Refining a minibinder against a DUF995 domain-containing protein

The target was a DUF995 domain-containing protein from Rhodobacterales, and the sequence used may represent just one domain of it. Its binding site consisted of beta strands and neighbouring loops, with a mix of nonpolar, polar and acidic side chains.

Target sequence: MAVAGGWMSWHSHFMRMFAFIFFALVPSLAHAAMTAEEFDAYTKGKTFIYGAGGAPYGIEQYLDNRRVRWSFVEGECQEGEWFEEDGLICFVYDTEPEPQCWSFEAGPDGLIARFENDPTEVELYEAGQSETPLICPGPDVGV

Starting binder, an 80-residue minibinder: PQKKEEKEDDEEYQEFKKEFIAFATEVLKKLNKKDITAEEKKEFKQIIKEFKKELEKLEDEDVRLNFDNFLIFLLDLLDQ

Predicted complex (target, then binder):
């Protein structure tokens, strides 16, 4: 008493169909740079501490209208803004008006930023985030 | 973020920066691993109080404000 009737020609058809699809799933752009829209959505309303080489590097607050406040650990607190140029996220600051452009990626532990004016520089990474504002001396804008 | 430019600073200030950076690095490391105890939080907060007292010795008001911003940020992360 064997149920042999369920063994029709289906085995060979399924094997052929699946062979055409299995190489279509190679992701190639998980490390692609964030767009301006992605970056704005991720950063707006938050304050980030960036690290380099395992140590804290600086703090940046992201405000409305792509405005920022930046402070190095040992430097002056500065106001600035960012914009997109040539697929990069570029920053200008009150004391540093020459644009400084970065490629940002969303890594497993947050942002990864690479300086693009000199690509041999050390990468920055997101070391923490909060909604606490960065306190800078300057105009009292509603942030 | 702004790309840091290398500058020479006086040695006393460099030693303070070195201690501050080492402490902040340890705090961030424990927080990122989500491996911090209530006792460790208490210890970190006490060390932050000690850094705030040391900041009062720095003559440059803008420098004091910048380090204080980092201490306030670390306190906020510890309270999450």

The binder met the site through its N-terminal loop and its first and third helices. Each variant was built on the best design so far, the current lead, and compared with it. All structures and outcomes here were predicted, not measured, and real binding may differ.

The first variant carried N32I in the binder's first helix, where the asparagine hydrogen-bonded to the backbone of target A127. The modelled interaction stayed about the same, and the mutation was not kept. Isoleucine rested against A127, suggesting that a nonpolar contact could stand in for the hydrogen bond.

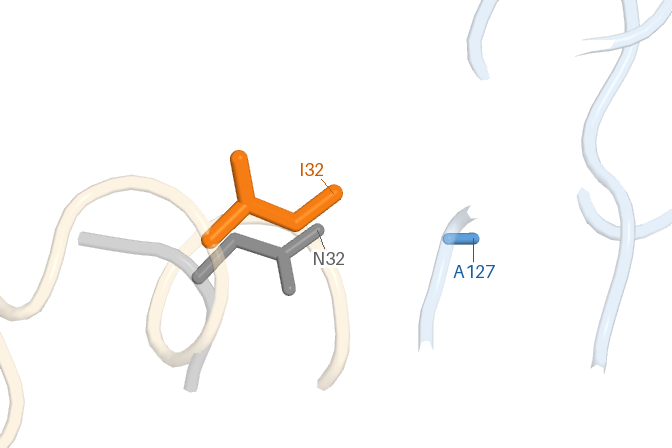
N32I beside target A127, with the old side chain in gray, the new one in orange and the target in blue. Each close-up shows one of several predicted models, with close polar atoms joined by dashes; the discussion ignores those that don't recur across predictions.

The next variant paired K17L in the first helix with F70I in the third. K17 lay against target E74, while F70 spread across target I49, G58, I59, F72 and V73. The modelled interaction grew stronger, and this became the current lead. L17 still met E74, but I70 retained only V73. The contacts did not explain the gain, and neither mutation could be credited alone.

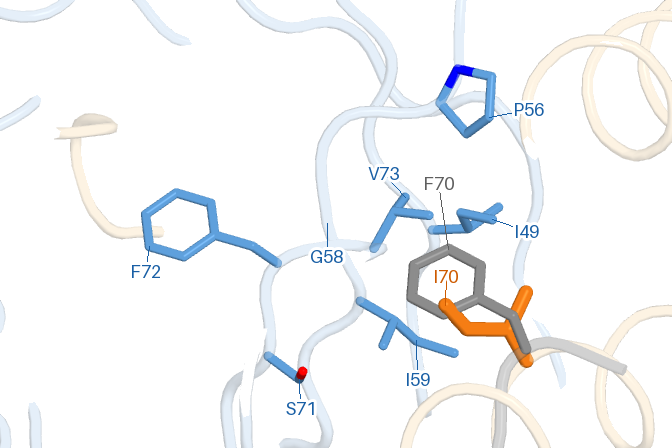
F70I among target I49, G58, I59, F72 and V73.

L28V shortened a first-helix side chain that touched target I49 and A127. The result was a weaker modelled interaction. Valine reached A127 but not I49, so leucine's extra length probably mattered for covering that hydrophobic side chain.

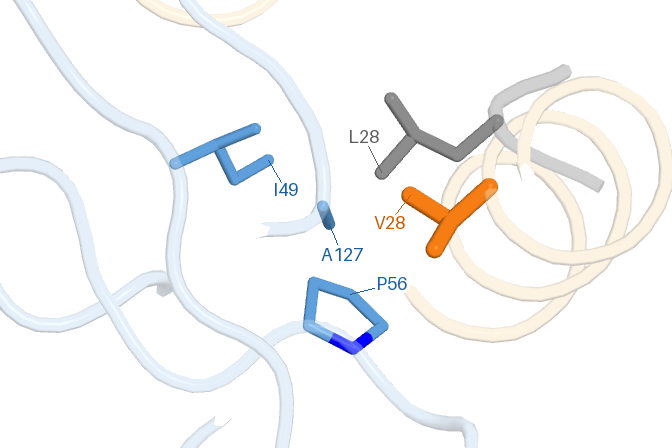
L28V with target I49, P56 and A127.

L28G removed the same side chain altogether and came with F67I, at a third-helix position lying against target V73 and E74. The modelled interaction became far weaker, and no reliable binding arrangement emerged. Both mutations removed nonpolar surface, and glycine also tends to destabilize helices, so either could have contributed.

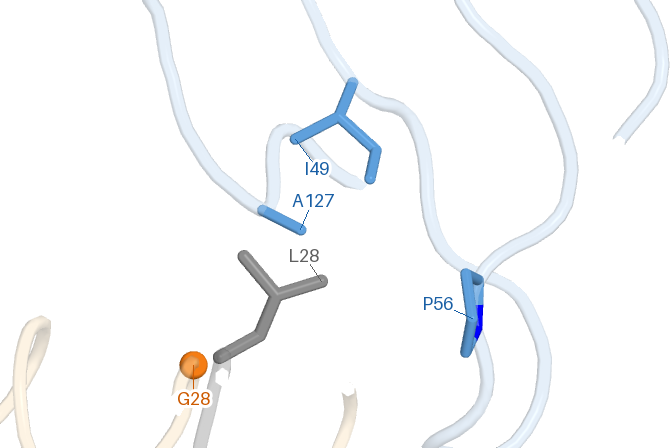
L28G with target I49, P56 and A127.

P1Q and F73V altered two well-connected binder residues. P1 nestled among target W70, F91, W102, F104 and L124 and made a backbone hydrogen bond to W102. F73, in the third helix, covered target T47, I49, I59 and G128 to S130. The modelled interaction was essentially unchanged, and the lead stood. Q1 found no lasting partner, and binder Q2 also lost contacts, while V73 of the binder kept target I49, I59 and S130. New contacts from binder I72 to target T132 and from binder D76 to target S130 may have compensated.

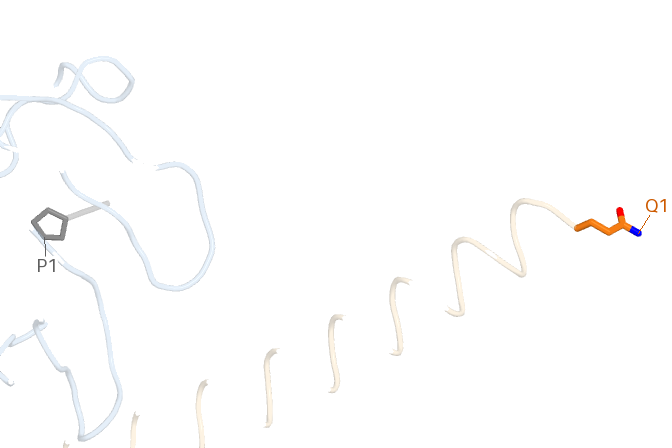
P1Q, with the old binder overlaid on the new pose and no target residue near enough to draw.

Another variant combined E5L and D76P. E5, in the N-terminal loop, had no consistent target contact, whereas D76, in the third helix, hydrogen-bonded to target S130 and T132. The modelled interaction weakened greatly, leaving the binder's placement uncertain. Proline cannot make those side-chain bonds and disrupts helices, which made it the likelier cause, although it was not tested alone.

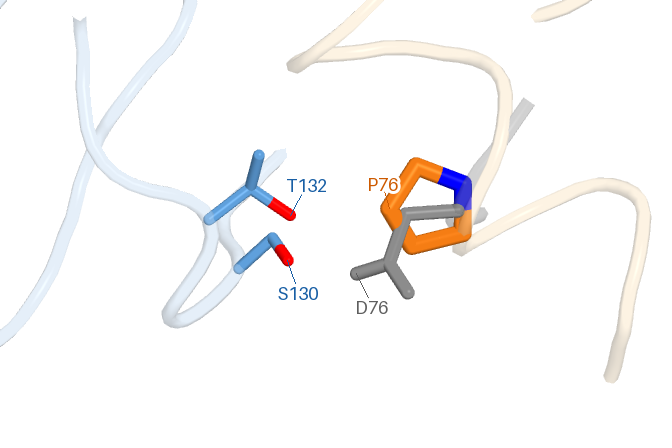
D76P, overlaid on the lead's pose, near target S130 and T132.

I21F and L65K were then tried together. I21, in the first helix, touched target P56 and V73, and L65, in the third, lay along target I135, C136 and P137. A much weaker modelled interaction followed, without a dependable pose. The ring may have crowded its neighbours, or the charged lysine may have suited its nonpolar surroundings poorly.

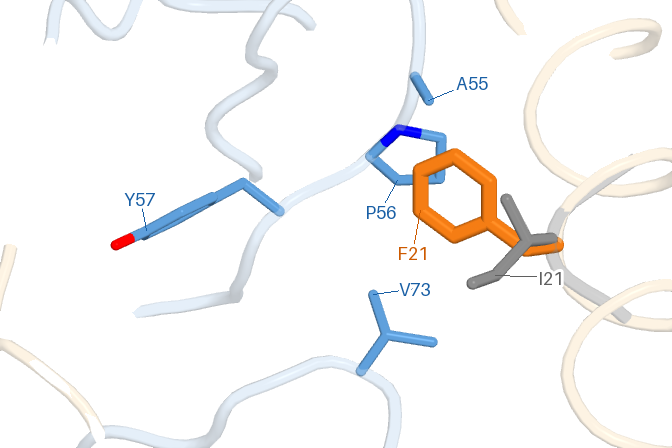
I21F, overlaid on the lead's pose, near target A55, P56, Y57 and V73.

The next variant introduced N32K, L75R and L77M. N32 bonded to the backbone of target A127. In the third helix, L75 had no regular target partner and L77 only grazed target Q129 and S130. The modelled interaction strengthened, and all three mutations passed into the current lead. K32 hydrogen-bonded to the backbone of target E126, while R75 and M77 engaged the target no more than their predecessors. Binder I21 lost its packing against target P56, and binder D76 its bond to target S130. Added positive charge may have suited the acidic target, but the source of the gain was not isolated.

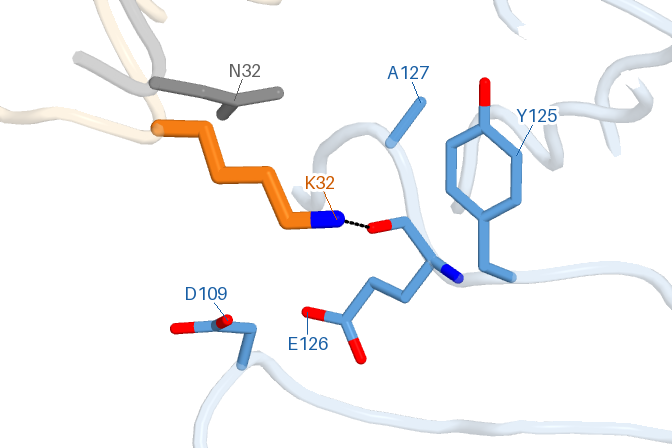
N32K with target D109, Y125, E126 and A127.

L28M, F67V and D76T changed binder residues that respectively met target I49 and A127, V73 and E74, and T132. This variant's modelled interaction was far weaker. M28 shifted to target P56, V67 lost steady contact, and T76 only brushed target S130 and T132. Binder K32 also lost its hydrogen bond. New contacts from binder A24 and T25 to target P56 and A55 apparently could not offset these losses.

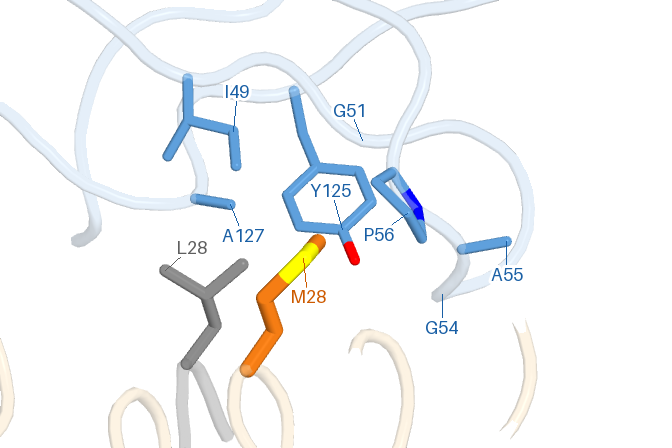
L28M with target I49, A55, P56 and A127.

L17H and I21Y both lay in the first helix, where L17 rested on target E74 and I21 now only skimmed target A55 and P56. The modelled interaction weakened sharply. H17 scarcely reached E74, whereas Y21 pressed against target A55, P56 and V73, and binder F73 lost target I59. As with I21F, an aromatic ring here may have been too bulky, though each had a companion mutation.

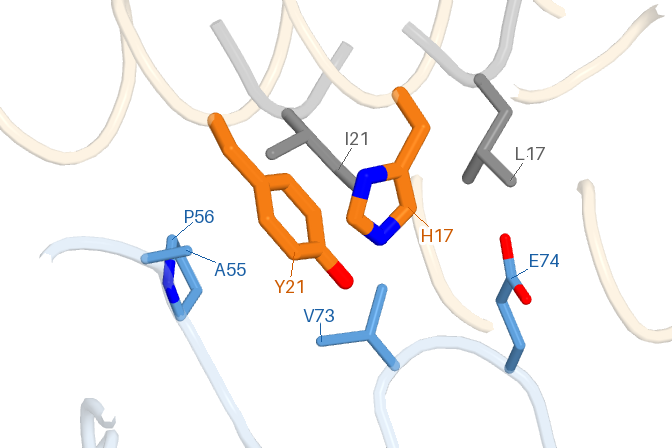
I21Y and L17H with target A55, P56, V73 and E74.

T25H, M77H and Q80Y involved the fringe of the interface. First-helix T25 lightly touched target G54, A55 and P56, M77 grazed target Q129 and S130, and terminal Q80 grazed S130. The modelled interaction was much weaker, with no trustworthy placement. The slight original contacts offered little explanation, although the new rings may have lacked room.

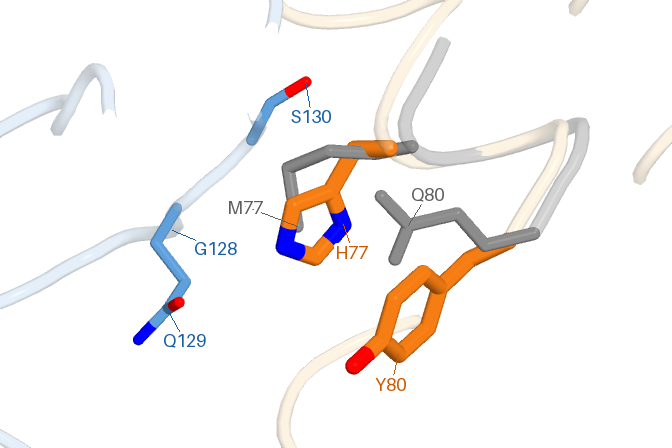
M77H and Q80Y, overlaid on the lead's pose, near target G128, Q129 and S130.

T25I and L28W enlarged neighbouring residues on the first helix, one skimming target G54 to P56 and the other contacting target I49 and A127. The modelled interaction became far weaker, and the binder's position was unresolved. The extra bulk plausibly kept the helix from seating against the target.

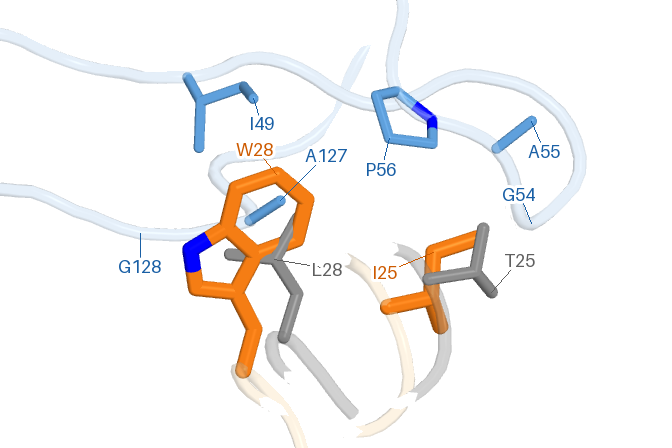
L28W and T25I with target I49, G54, A55, P56 and A127.

D9K reversed a charge in the N-terminal loop, at a residue with no persistent target contact. The modelled interaction weakened. Lysine only just reached target E74, so the opposite charges gave no clear salt bridge, and the contacts left the decline unexplained.

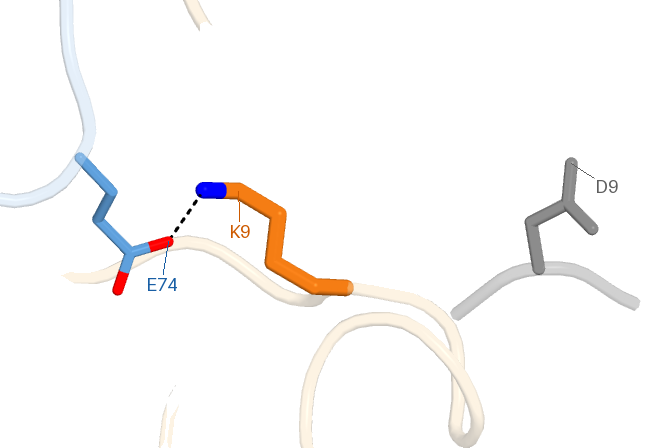
D9K near target E74, with the old binder overlaid on the new pose.

K32R and N69R introduced arginines in both contacting helices. K32 bonded to the backbone of target E126, and N69 lay against target L134 and I135, bonding to the latter's backbone. The modelled interaction lost a great deal of strength. R32 moved onto target Y125. R69 kept the I135 bond and added bonds to target S71 and the G75 backbone, but binder N66 lost S71 and binder L65 lost I135. The long arginine may have gained its contacts at its neighbours' expense.

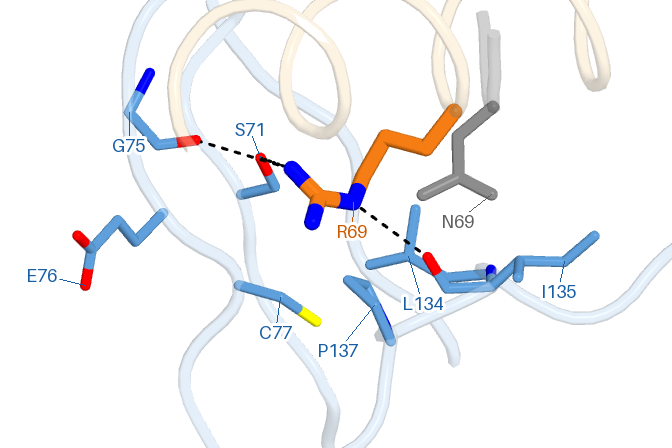
N69R with target S71, G75, C77, L134 and I135.

A24F and F73W placed larger side chains in the first and third helices. A24 hardly touched target P56, while F73 covered target T47, I49, I59 and G128 to S130. The outcome was a far weaker modelled interaction. F24 reached target P56, I59 and V73. W73 kept target I49 and I59 but turned toward T132 to L134, bonding to the T132 and P133 backbones. Binder K32, L65 and D76 all lost contacts, suggesting that the added bulk displaced the helices.

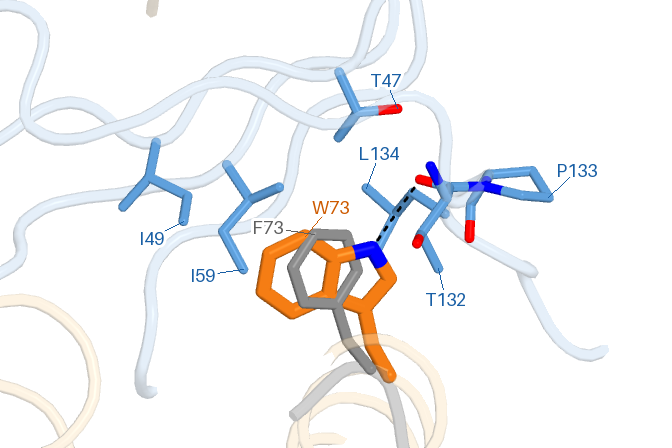
F73W with target T47, I49, I59, T132, P133 and L134, with the old binder overlaid on the new pose.

T25I was next paired with L28M, again changing the residues beside target G54 to P56 and against target I49 and A127. The modelled interaction weakened severely, and no convincing pose remained. Methionine is close to leucine in size, so bulk at position 28 seemed an incomplete explanation. Its different shape, or the replacement of T25, may have mattered.

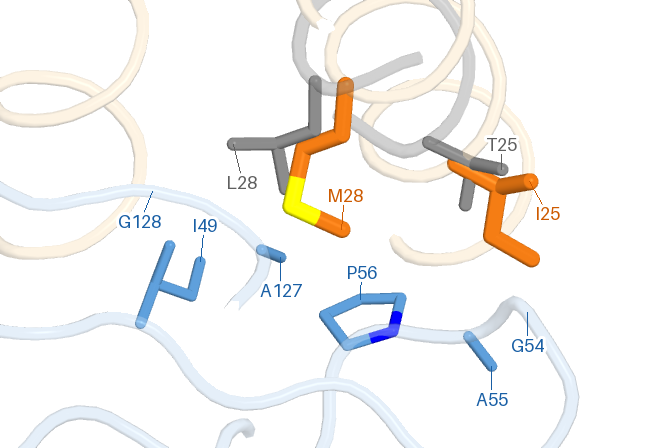
L28M and T25I with target I49, G54, A55, P56 and A127.

N66S shortened a third-helix residue that touched and hydrogen-bonded to target S71 and also bonded to the backbone of target G75. The modelled interaction became far stronger, making this the current lead. Serine gave up S71, bonded to the backbones of target V73 and G75, and lay against target E74. Its small hydroxyl side chain probably fitted this loop more closely, and here the gain belonged to a single mutation.

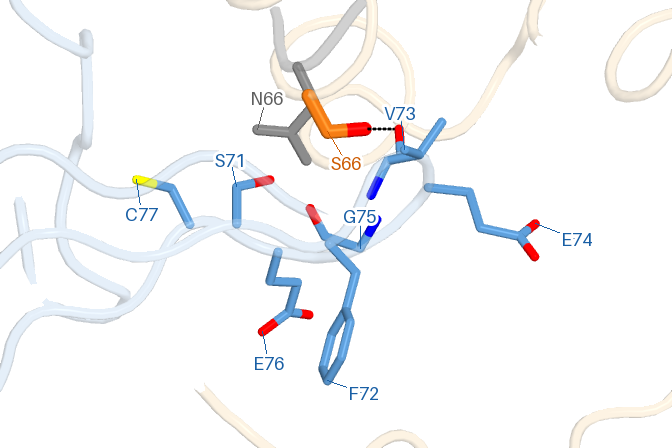
N66S with target S71, V73, E74 and G75.

That variant was the best overall. It carried K17L, N32K, N66S, F70I, L75R and L77M, and had a confidently predicted interface and a far stronger modelled interaction than the starting binder.

Final binder: PQKKEEKEDDEEYQEFLKEFIAFATEVLKKLKKKDITAEEKKEFKQIIKEFKKELEKLEDEDVRLSFDNILIFLRDMLDQ

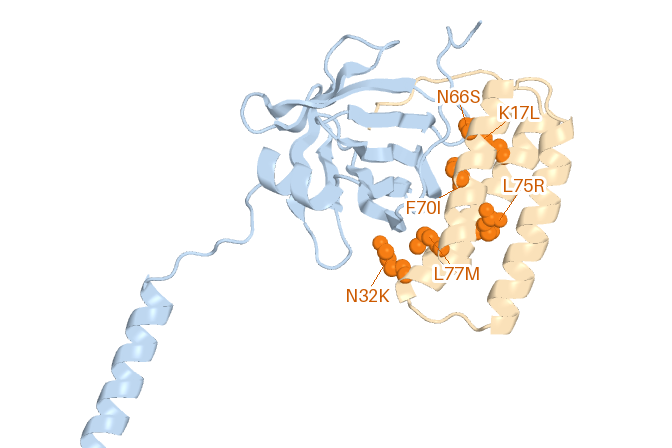
The final complex, with the target in pale blue, the binder in pale orange and the mutated side chains as orange spheres.

The predictions favored a binder with a small hydrogen-bonding residue, serine, at position 66 against the target's V73 to G75 loop, and leucine at 28 to span target I49 and A127. Around them, binder F20, I21, F67 and I70 supplied nonpolar contacts to target V73, L17 met target E74, and L65 covered target I135 and P137. Binder K32, N69 and D76 provided hydrogen bonds to the target's E126 backbone, I135 backbone and T132. Binder P1 sat among the target's aromatic residues and F73 over target I49 and I59, although replacing the two together made little predicted difference.

The predictions disfavored shortening L28 and placing lysine at binder position 9. Less certainly, because the mutations came in combinations, they argued against aromatic bulk at 21, 24 or 28, larger residues at 25, smaller ones at 67, lysine at 65, arginine at 69, tryptophan at 73 and replacement of D76. Overall, they favored side chains that fitted the site closely over those that simply touched more of it.